The binder covers a stretch of beta sheet and its neighboring loops on a Sphingomonas protein containing a surface-adhesin protein E-like domain. This target surface mixes acidic, basic and polar side chains with hydrophobic patches. The binder is a 75-residue minibinder with three helices.

Target sequence: MRPIWMLIAVLAMPAAAAAPMPRWAAVGTGAGGGAIEIDRASLTWRAQQRVWWRIRYVPAKRDGTVEERHLELIDCRSGESAVIETVSLNGAGQVIANQRDGEELAMQRINPPTPGTTGETVVEGACRLRPPPPPPPRKRR

Starting binder: MSPLEEYRALRALFNRYNNYLMGPNPEVERKLEEIERRIEELLRRYPGEFTEEQRRAMRGSLEEVREFKEALRRR

Predicted structure:
Amino acid sequence: MRPIWMLIAVLAMPAAAAAPMPRWAAVGTGAGGGAIEIDRASLTWRAQQRVWWRIRYVPAKRDGTVEERHLELIDCRSGESAVIETVSLNGAGQVIANQRDGEELAMQRINPPTPGTTGETVVEGACRLRPPPPPPPRKRR
Amino acid sequence: MSPLEEYRALRALFNRYNNYLMGPNPEVERKLEEIERRIEELLRRYPGEFTEEQRRAMRGSLEEVREFKEALRRR
Repeated sequence: MRPIWMLIAVLAMPAAAAAPMPRWAAVGTGAGGGAIEIDRASLTWRAQQRVWWRIRYVPAKRDGTVEERHLELIDCRSGESAVIETVSLNGAGQVIANQRDGEELAMQRINPPTPGTTGETVVEGACRLRPPPPPPPRKRR
Repeated sequence: MSPLEEYRALRALFNRYNNYLMGPNPEVERKLEEIERRIEELLRRYPGEFTEEQRRAMRGSLEEVREFKEALRRR
């Protein structure tokens, strides 16, 4: 008297195949013990990246910042980077600082990160997490 | 640009230098000194443009900039 529920259990193949990877990938910790995370959605297969990353501070910084988000230009061939945009958020989720320099200025400042810093962790993590290249498009004959 | 908008831009610019940690670099040190001076000037000239909470945050930022400059000199 059990065969139907056994079939249902088999047909209820686990949703594990549908479980998404987290959007924010942890790649290290900052000096304040907070997670350094890469936005997977901003990664491409290309050598040159425009990557969102964030760090959360514990405790908050003296200005009240608990989270910084940065848009970073990263060249994975050279290991160089420069920030394009920075946003700081307080514990209430309010933006309390924001600056965008733009891509032209970032390209002029691109430089390798200092070893042992958050910048190194971000560059290494982002470049490691790149998806594989898409297959080449097929041409019609 | 309002004094609050100027402060917020200066704070964000400091955050970028803090994450780079470029070691002794005269250009970075000059930029940090400029950020410090401009925040000090905003507090001195325009105190009524900020709430007390905002002024407290601005003083916190000055402490952070000064600590970072000292840390860079020790590396």

All structures and binding effects here are computed, and would need experiments to confirm them. Each candidate changes the template, meaning the best binder so far, and replaces it only if it ranks higher.

## Candidate 1: Tyr7Phe, Arg11Pro, Glu63Phe

Binder Tyr7 grazes target Asp63, while Arg11 and Glu63 form salt bridges with target Asp63 and Arg62, respectively. This variant is predicted to bind worse. No reliable pose emerges; losing the bridges or putting proline in a helix could each be responsible.

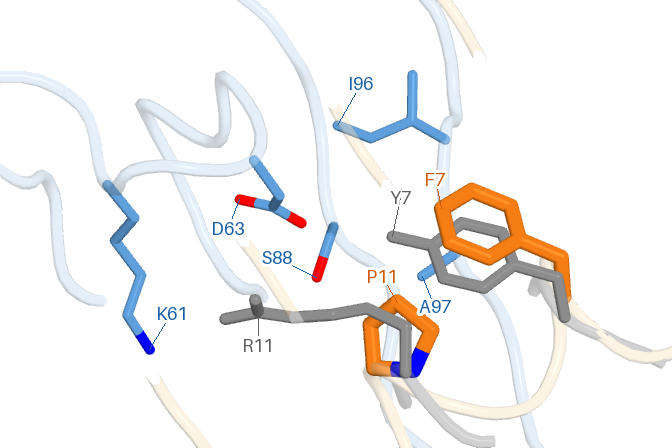
Arg11Pro and Tyr7Phe on the template's pose near target Asp63 and Ala97, with old side chains gray, new ones orange and target residues blue. These views use one predicted model apiece and draw its polar contacts as dashes; the text goes by what most predictions agree on, which may be fewer bonds.

## Candidate 2: Ala57Ser

Ala57, in the binder's third helix, rests against target Asp63. Predicted affinity decreases relative to the template. The binder's placement becomes uncertain, leaving the cost of the added hydroxyl unexplained.

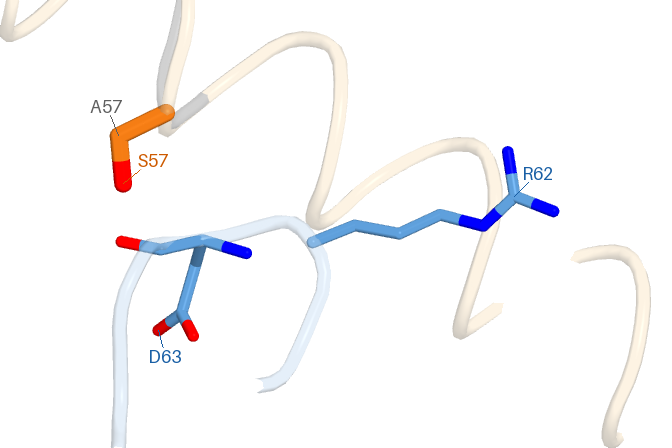
Ala57Ser on the template's pose, beside target Arg62 and Asp63.

## Candidate 3: Leu21Ala, Glu33Asp, Ala57Glu

The binder's loop residue Leu21 brushes target Thr114 and Thr117, its Glu33 makes no lasting contact, and its Ala57 meets target Asp63. The computed effect is a reduction in binding. Glu57 might repel that aspartate, but three changes and no dependable pose leave the cause open.

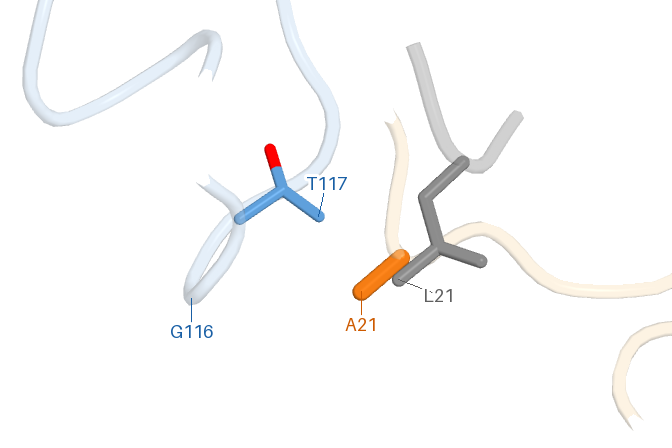
Leu21Ala on the template's pose, near target Gly116 and Thr117.

## Candidate 4: Asn15Arg

Asn15, in the binder's first helix, touches target Glu68 and hydrogen-bonds to target Ser88. With arginine, the binder is expected to bind less tightly. Its contacts are unresolved, though in this template the extra positive charge may sit poorly near target Lys61.

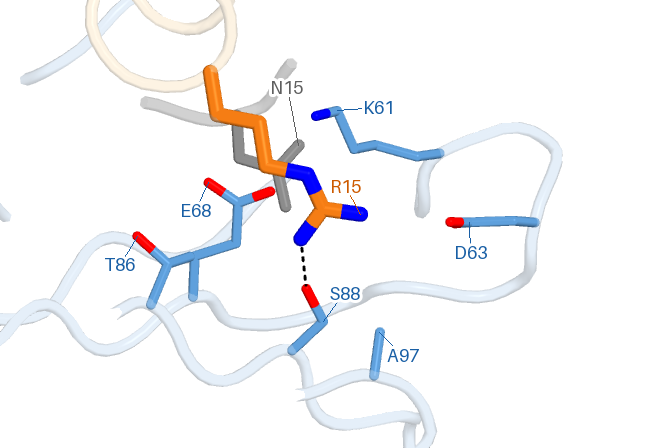
Asn15Arg near target Lys61, Glu68 and Ser88.

## Candidate 5: Arg16Tyr

Binder Arg16 reaches across the target's sheet, touching Val83, hydrogen-bonding to Thr86 and the Gln99 backbone, and pairing with Asp101. The tyrosine variant is modelled as binding worse. It has no clear pose, plausibly because a neutral ring cannot reproduce that charged network.

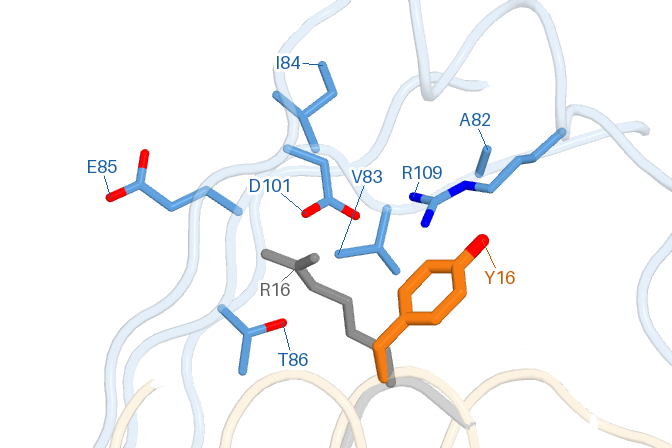
Arg16Tyr on the template's pose, near target Val83, Thr86 and Asp101.

## Candidate 6: Tyr7Ser, Arg8Lys

In the binder's first helix, Tyr7 skims target Asp63 and Arg8 lies against target Ile96 and Ala97. Computed affinity falls. No firm placement explains why, though keeping a positive charge at position 8 is evidently not enough here.

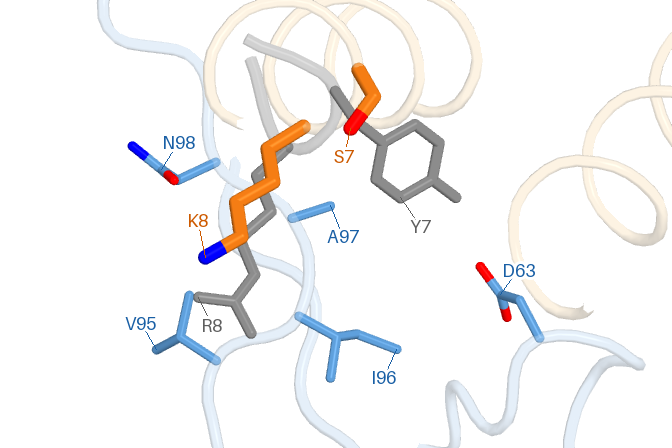
Arg8Lys and Tyr7Ser near target Asp63, Ile96 and Ala97.

## Candidate 7: Arg11Met, Asn15Val, Tyr20Phe

Binder Arg11 pairs with target Asp63, Asn15 bonds to target Ser88, and Tyr20 leans on target Val83. The predicted effect is weaker binding. The pose is uncertain, and removing polar groups probably sacrifices the salt bridge and hydrogen bond.

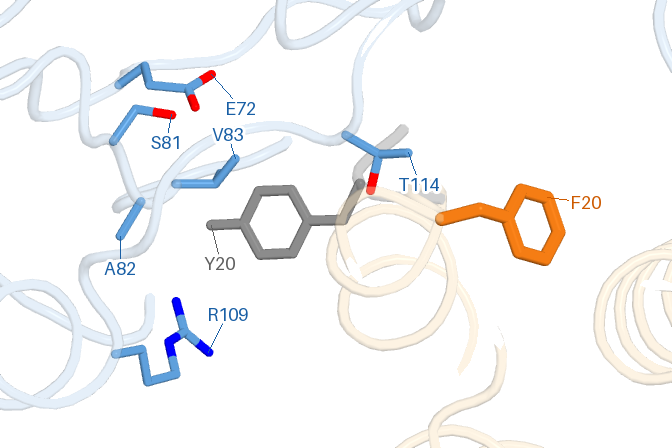
Tyr20Phe on the template's pose, near target Glu72, Val83 and Thr114.

## Candidate 8: Glu64Asp

Glu64, in the binder's third helix, meets a target loop, pairing with Lys61 and bonding to the backbone of Arg62 and Asp63. With aspartate, the binder is expected to bind more tightly. The salt bridge moves to target Arg62, which the shorter acid may reach more comfortably. Asp64 joins the template.

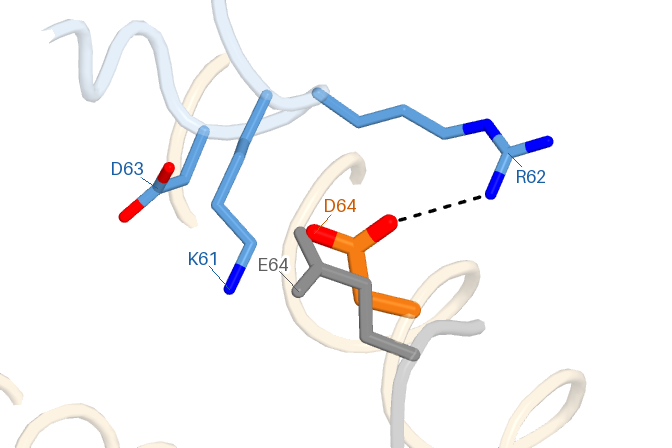
Glu64Asp beside target Lys61, Arg62 and Asp63.

## Candidate 9: Arg16Leu, Gly60Trp

Binder Arg16 holds its network around target Asp101, while Gly60 lightly contacts target Arg62 and Asp63. This variant is predicted to bind far worse. No convincing pose remains; lost polar bonds, crowding by tryptophan, or both could explain it.

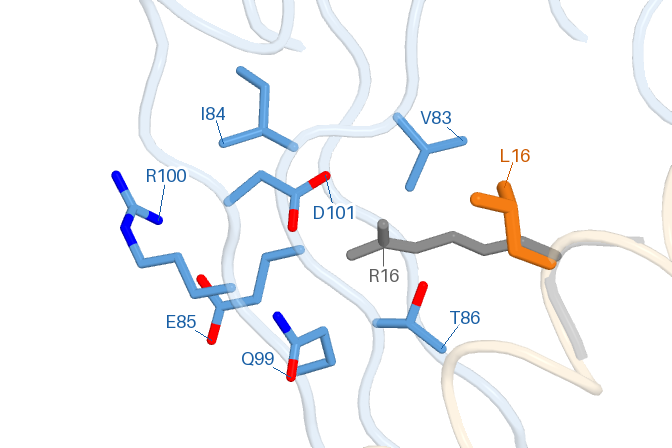
Arg16Leu on the template's pose, near target Thr86, Gln99 and Asp101.

## Candidate 10: Asn18Glu

Asn18, late in the binder's first helix, only just reaches target Lys61. Predicted affinity increases greatly. Glu18 forms a salt bridge with that lysine, apparently outweighing repulsion from target Glu68, and binder Asp64 gains a hydrogen bond to the target's Arg62 backbone. Glu18 is carried forward.

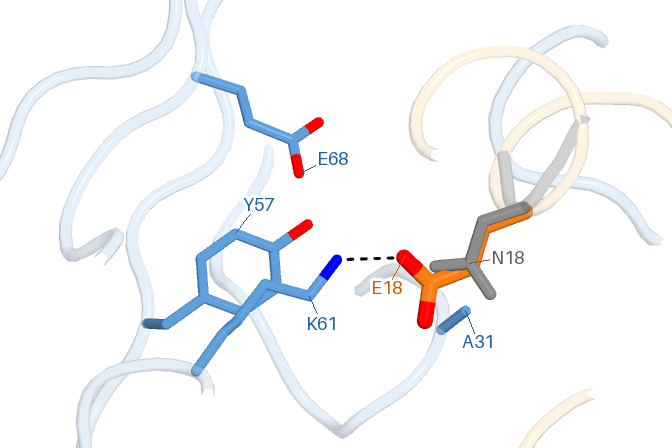
Asn18Glu near target Tyr57, Lys61 and Glu68.

## Candidate 11: Arg8Leu, Asn19Phe

Binder Arg8 now runs along target Val95 to Asn98, and Asn19 touches target Trp53 while hydrogen-bonding to target Glu68 and His70. The computed effect is a large reduction in binding. The new contacts cannot be trusted, but neither hydrophobic replacement can supply the old side-chain hydrogen bonds.

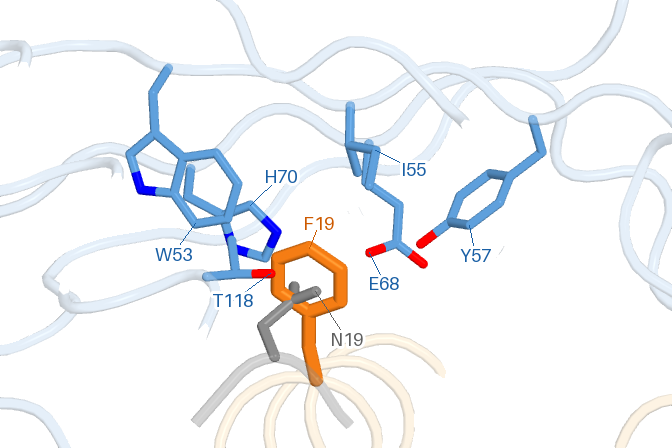
Asn19Phe near target Trp53, Glu68 and His70.

## Candidate 12: Glu18His, Tyr20Pro

Binder Glu18 pairs with target Lys61, and Tyr20 now bonds to target Glu72 while touching target Val83 and Gly119. The binder is expected to bind much less tightly. Its pose is unsettled; histidine likely forfeits the salt bridge, and proline may distort the loop.

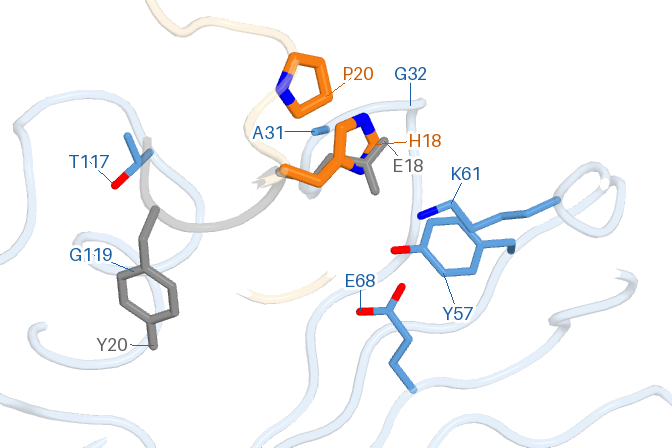
Tyr20Pro and Glu18His on the template's pose, near target Lys61 and Gly119.

## Candidate 13: Arg8Leu, Asn15Arg, Tyr20Asn

Binder Arg8, Asn15 and Tyr20 hydrogen-bond to the target's Val95 backbone, Ser88 and Glu72, respectively. This variant is predicted to bind better, and all three changes enter the template.

The pose shifts. Binder Arg15 forms salt bridges with target Asp63 and Glu68, Leu8 touches target Ala97, Asn20 meets target Thr117, and Leu21 reaches target Trp53. Asn15Arg alone ranked lower in candidate 4, so context seems to matter: perhaps Glu18 now offsets target Lys61, or the shift makes room.

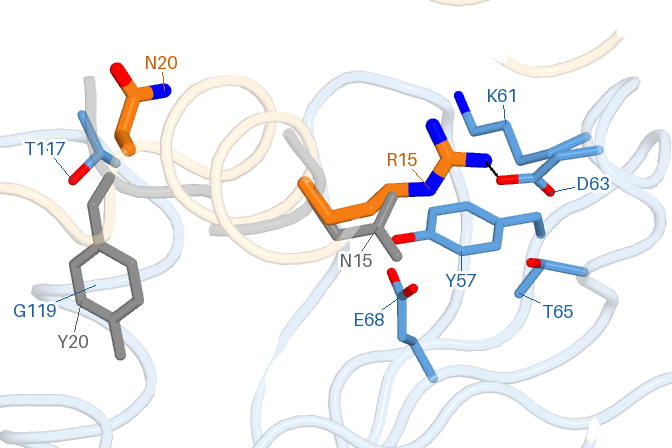
Asn15Arg and Tyr20Asn near target Asp63, Glu68 and Thr117.

## Candidate 14: Leu8Arg, Arg11Ser

Binder Leu8 touches target Ala97, while Arg11 pairs with target Asp63 and bonds to target Thr65. Modelled affinity increases, and both changes are kept.

Arg8 recovers its contacts along target Val95 to Asn98, while Ser11 makes only glancing contact. Arg11 may be dispensable now that binder Arg15 engages the same aspartate, though the two changes cannot be credited separately.

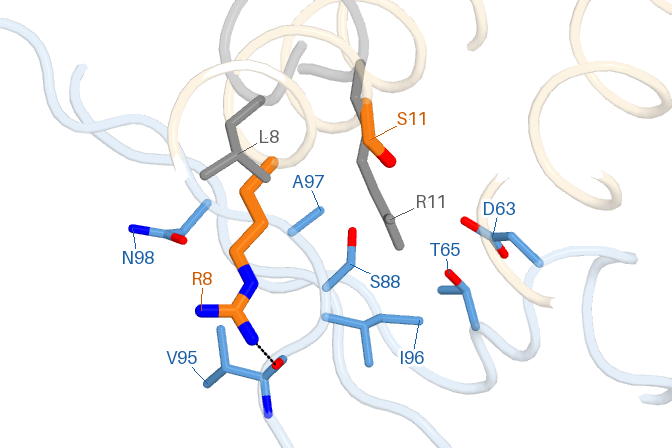
Leu8Arg and Arg11Ser near target Asp63, Val95 and Ala97.

## Candidate 15: Glu18Phe, Glu63Asp

Binder Glu18 and Glu63 form salt bridges with target Lys61 and Arg62, respectively. The predicted effect is a steep reduction in binding. No pose is well defined, but phenylalanine cannot make the first bridge, and a shorter acid may strain the second.

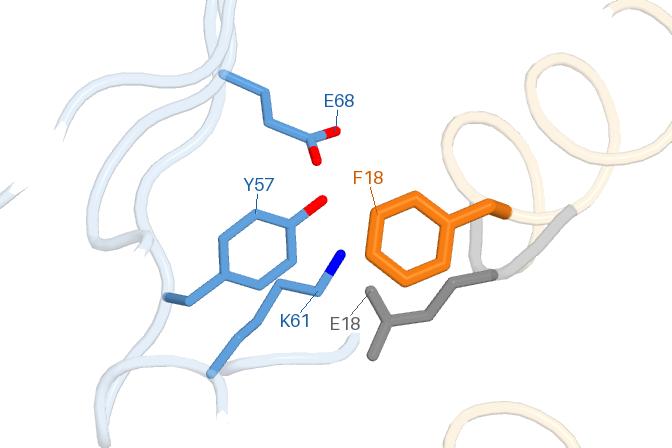
Glu18Phe near target Tyr57, Lys61 and Glu68.

## Candidate 16: Asn20Leu

Asn20, in the binder's loop, sits against target Thr117. With leucine, the binder is expected to bind far less tightly. Leu20 finds no consistent partner, binder Leu21 loses target Trp53 and His70, and binder Arg8 loses its bond to target Val95. Asparagine may favor a loop shape that positions its neighbor.

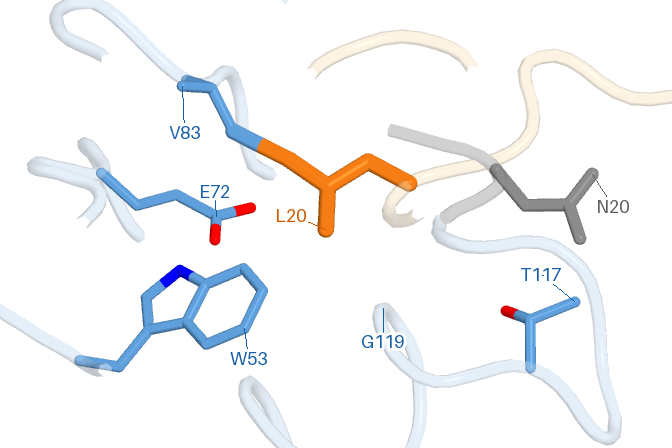
Asn20Leu near target Trp53, Val83 and Thr117.

## Candidate 17: Arg15Asn

Binder Arg15 bridges target Asp63 and Glu68 and lies against target Lys61. The asparagine variant is predicted to bind far worse. Asn15 offers just a hydrogen bond to target Glu68, the pose shifts, and binder Arg8 loses much of its contact. This single change suggests that the template depends on Arg15's reach and charge.

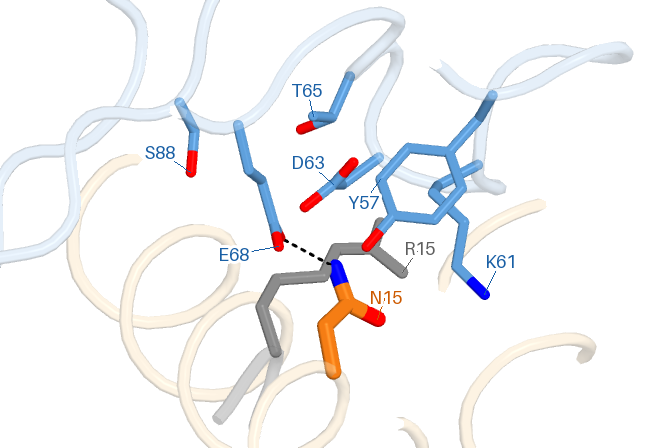
Arg15Asn near target Lys61, Asp63 and Glu68.

## What this target wants

The best design is candidate 14, predicted to bind far better than the start, with a confidently modelled interface. It carries Arg11Ser, Asn15Arg, Asn18Glu, Tyr20Asn and Glu64Asp.

Final binder: MSPLEEYRALSALFRRYENNLMGPNPEVERKLEEIERRIEELLRRYPGEFTEEQRRAMRGSLEDVREFKEALRRR

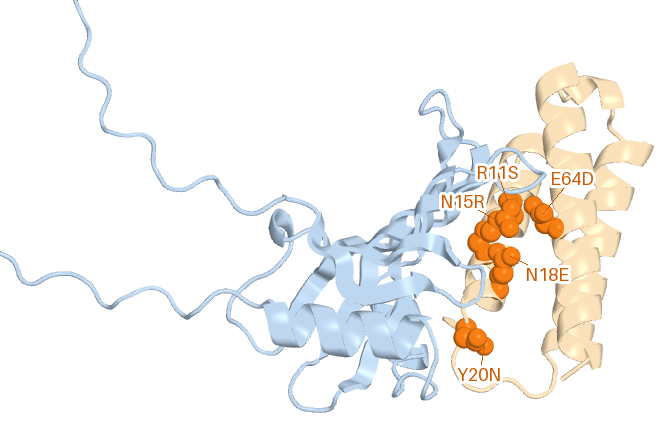
The final complex, with the target pale blue, the binder pale orange and side chains that differ from the start as orange spheres.

The predictions favor a first helix with well-placed charges: an acid at 18 for target Lys61, arginine at 16 for target Asp101 and, in this final context, arginine at 15 for target Asp63 and Glu68. Around them, binder Arg8 follows target Val95 to Asn98, small Ala12 fits against the sheet, and polar Asn19 bonds to target Glu68.

In the binder's loop, they favor asparagine at 20 beside a hydrophobic Leu21, which covers target Trp53, His70 and Val83. On the third helix, acids at 63, 64 and 67 surround target Arg62, with aspartate preferred at 64.

The predictions argue against trading these charged and polar contacts for hydrophobic or aromatic ones, and against replacing binder Ala57 with serine. Prolines near the interface also look risky, although they appear only alongside other changes.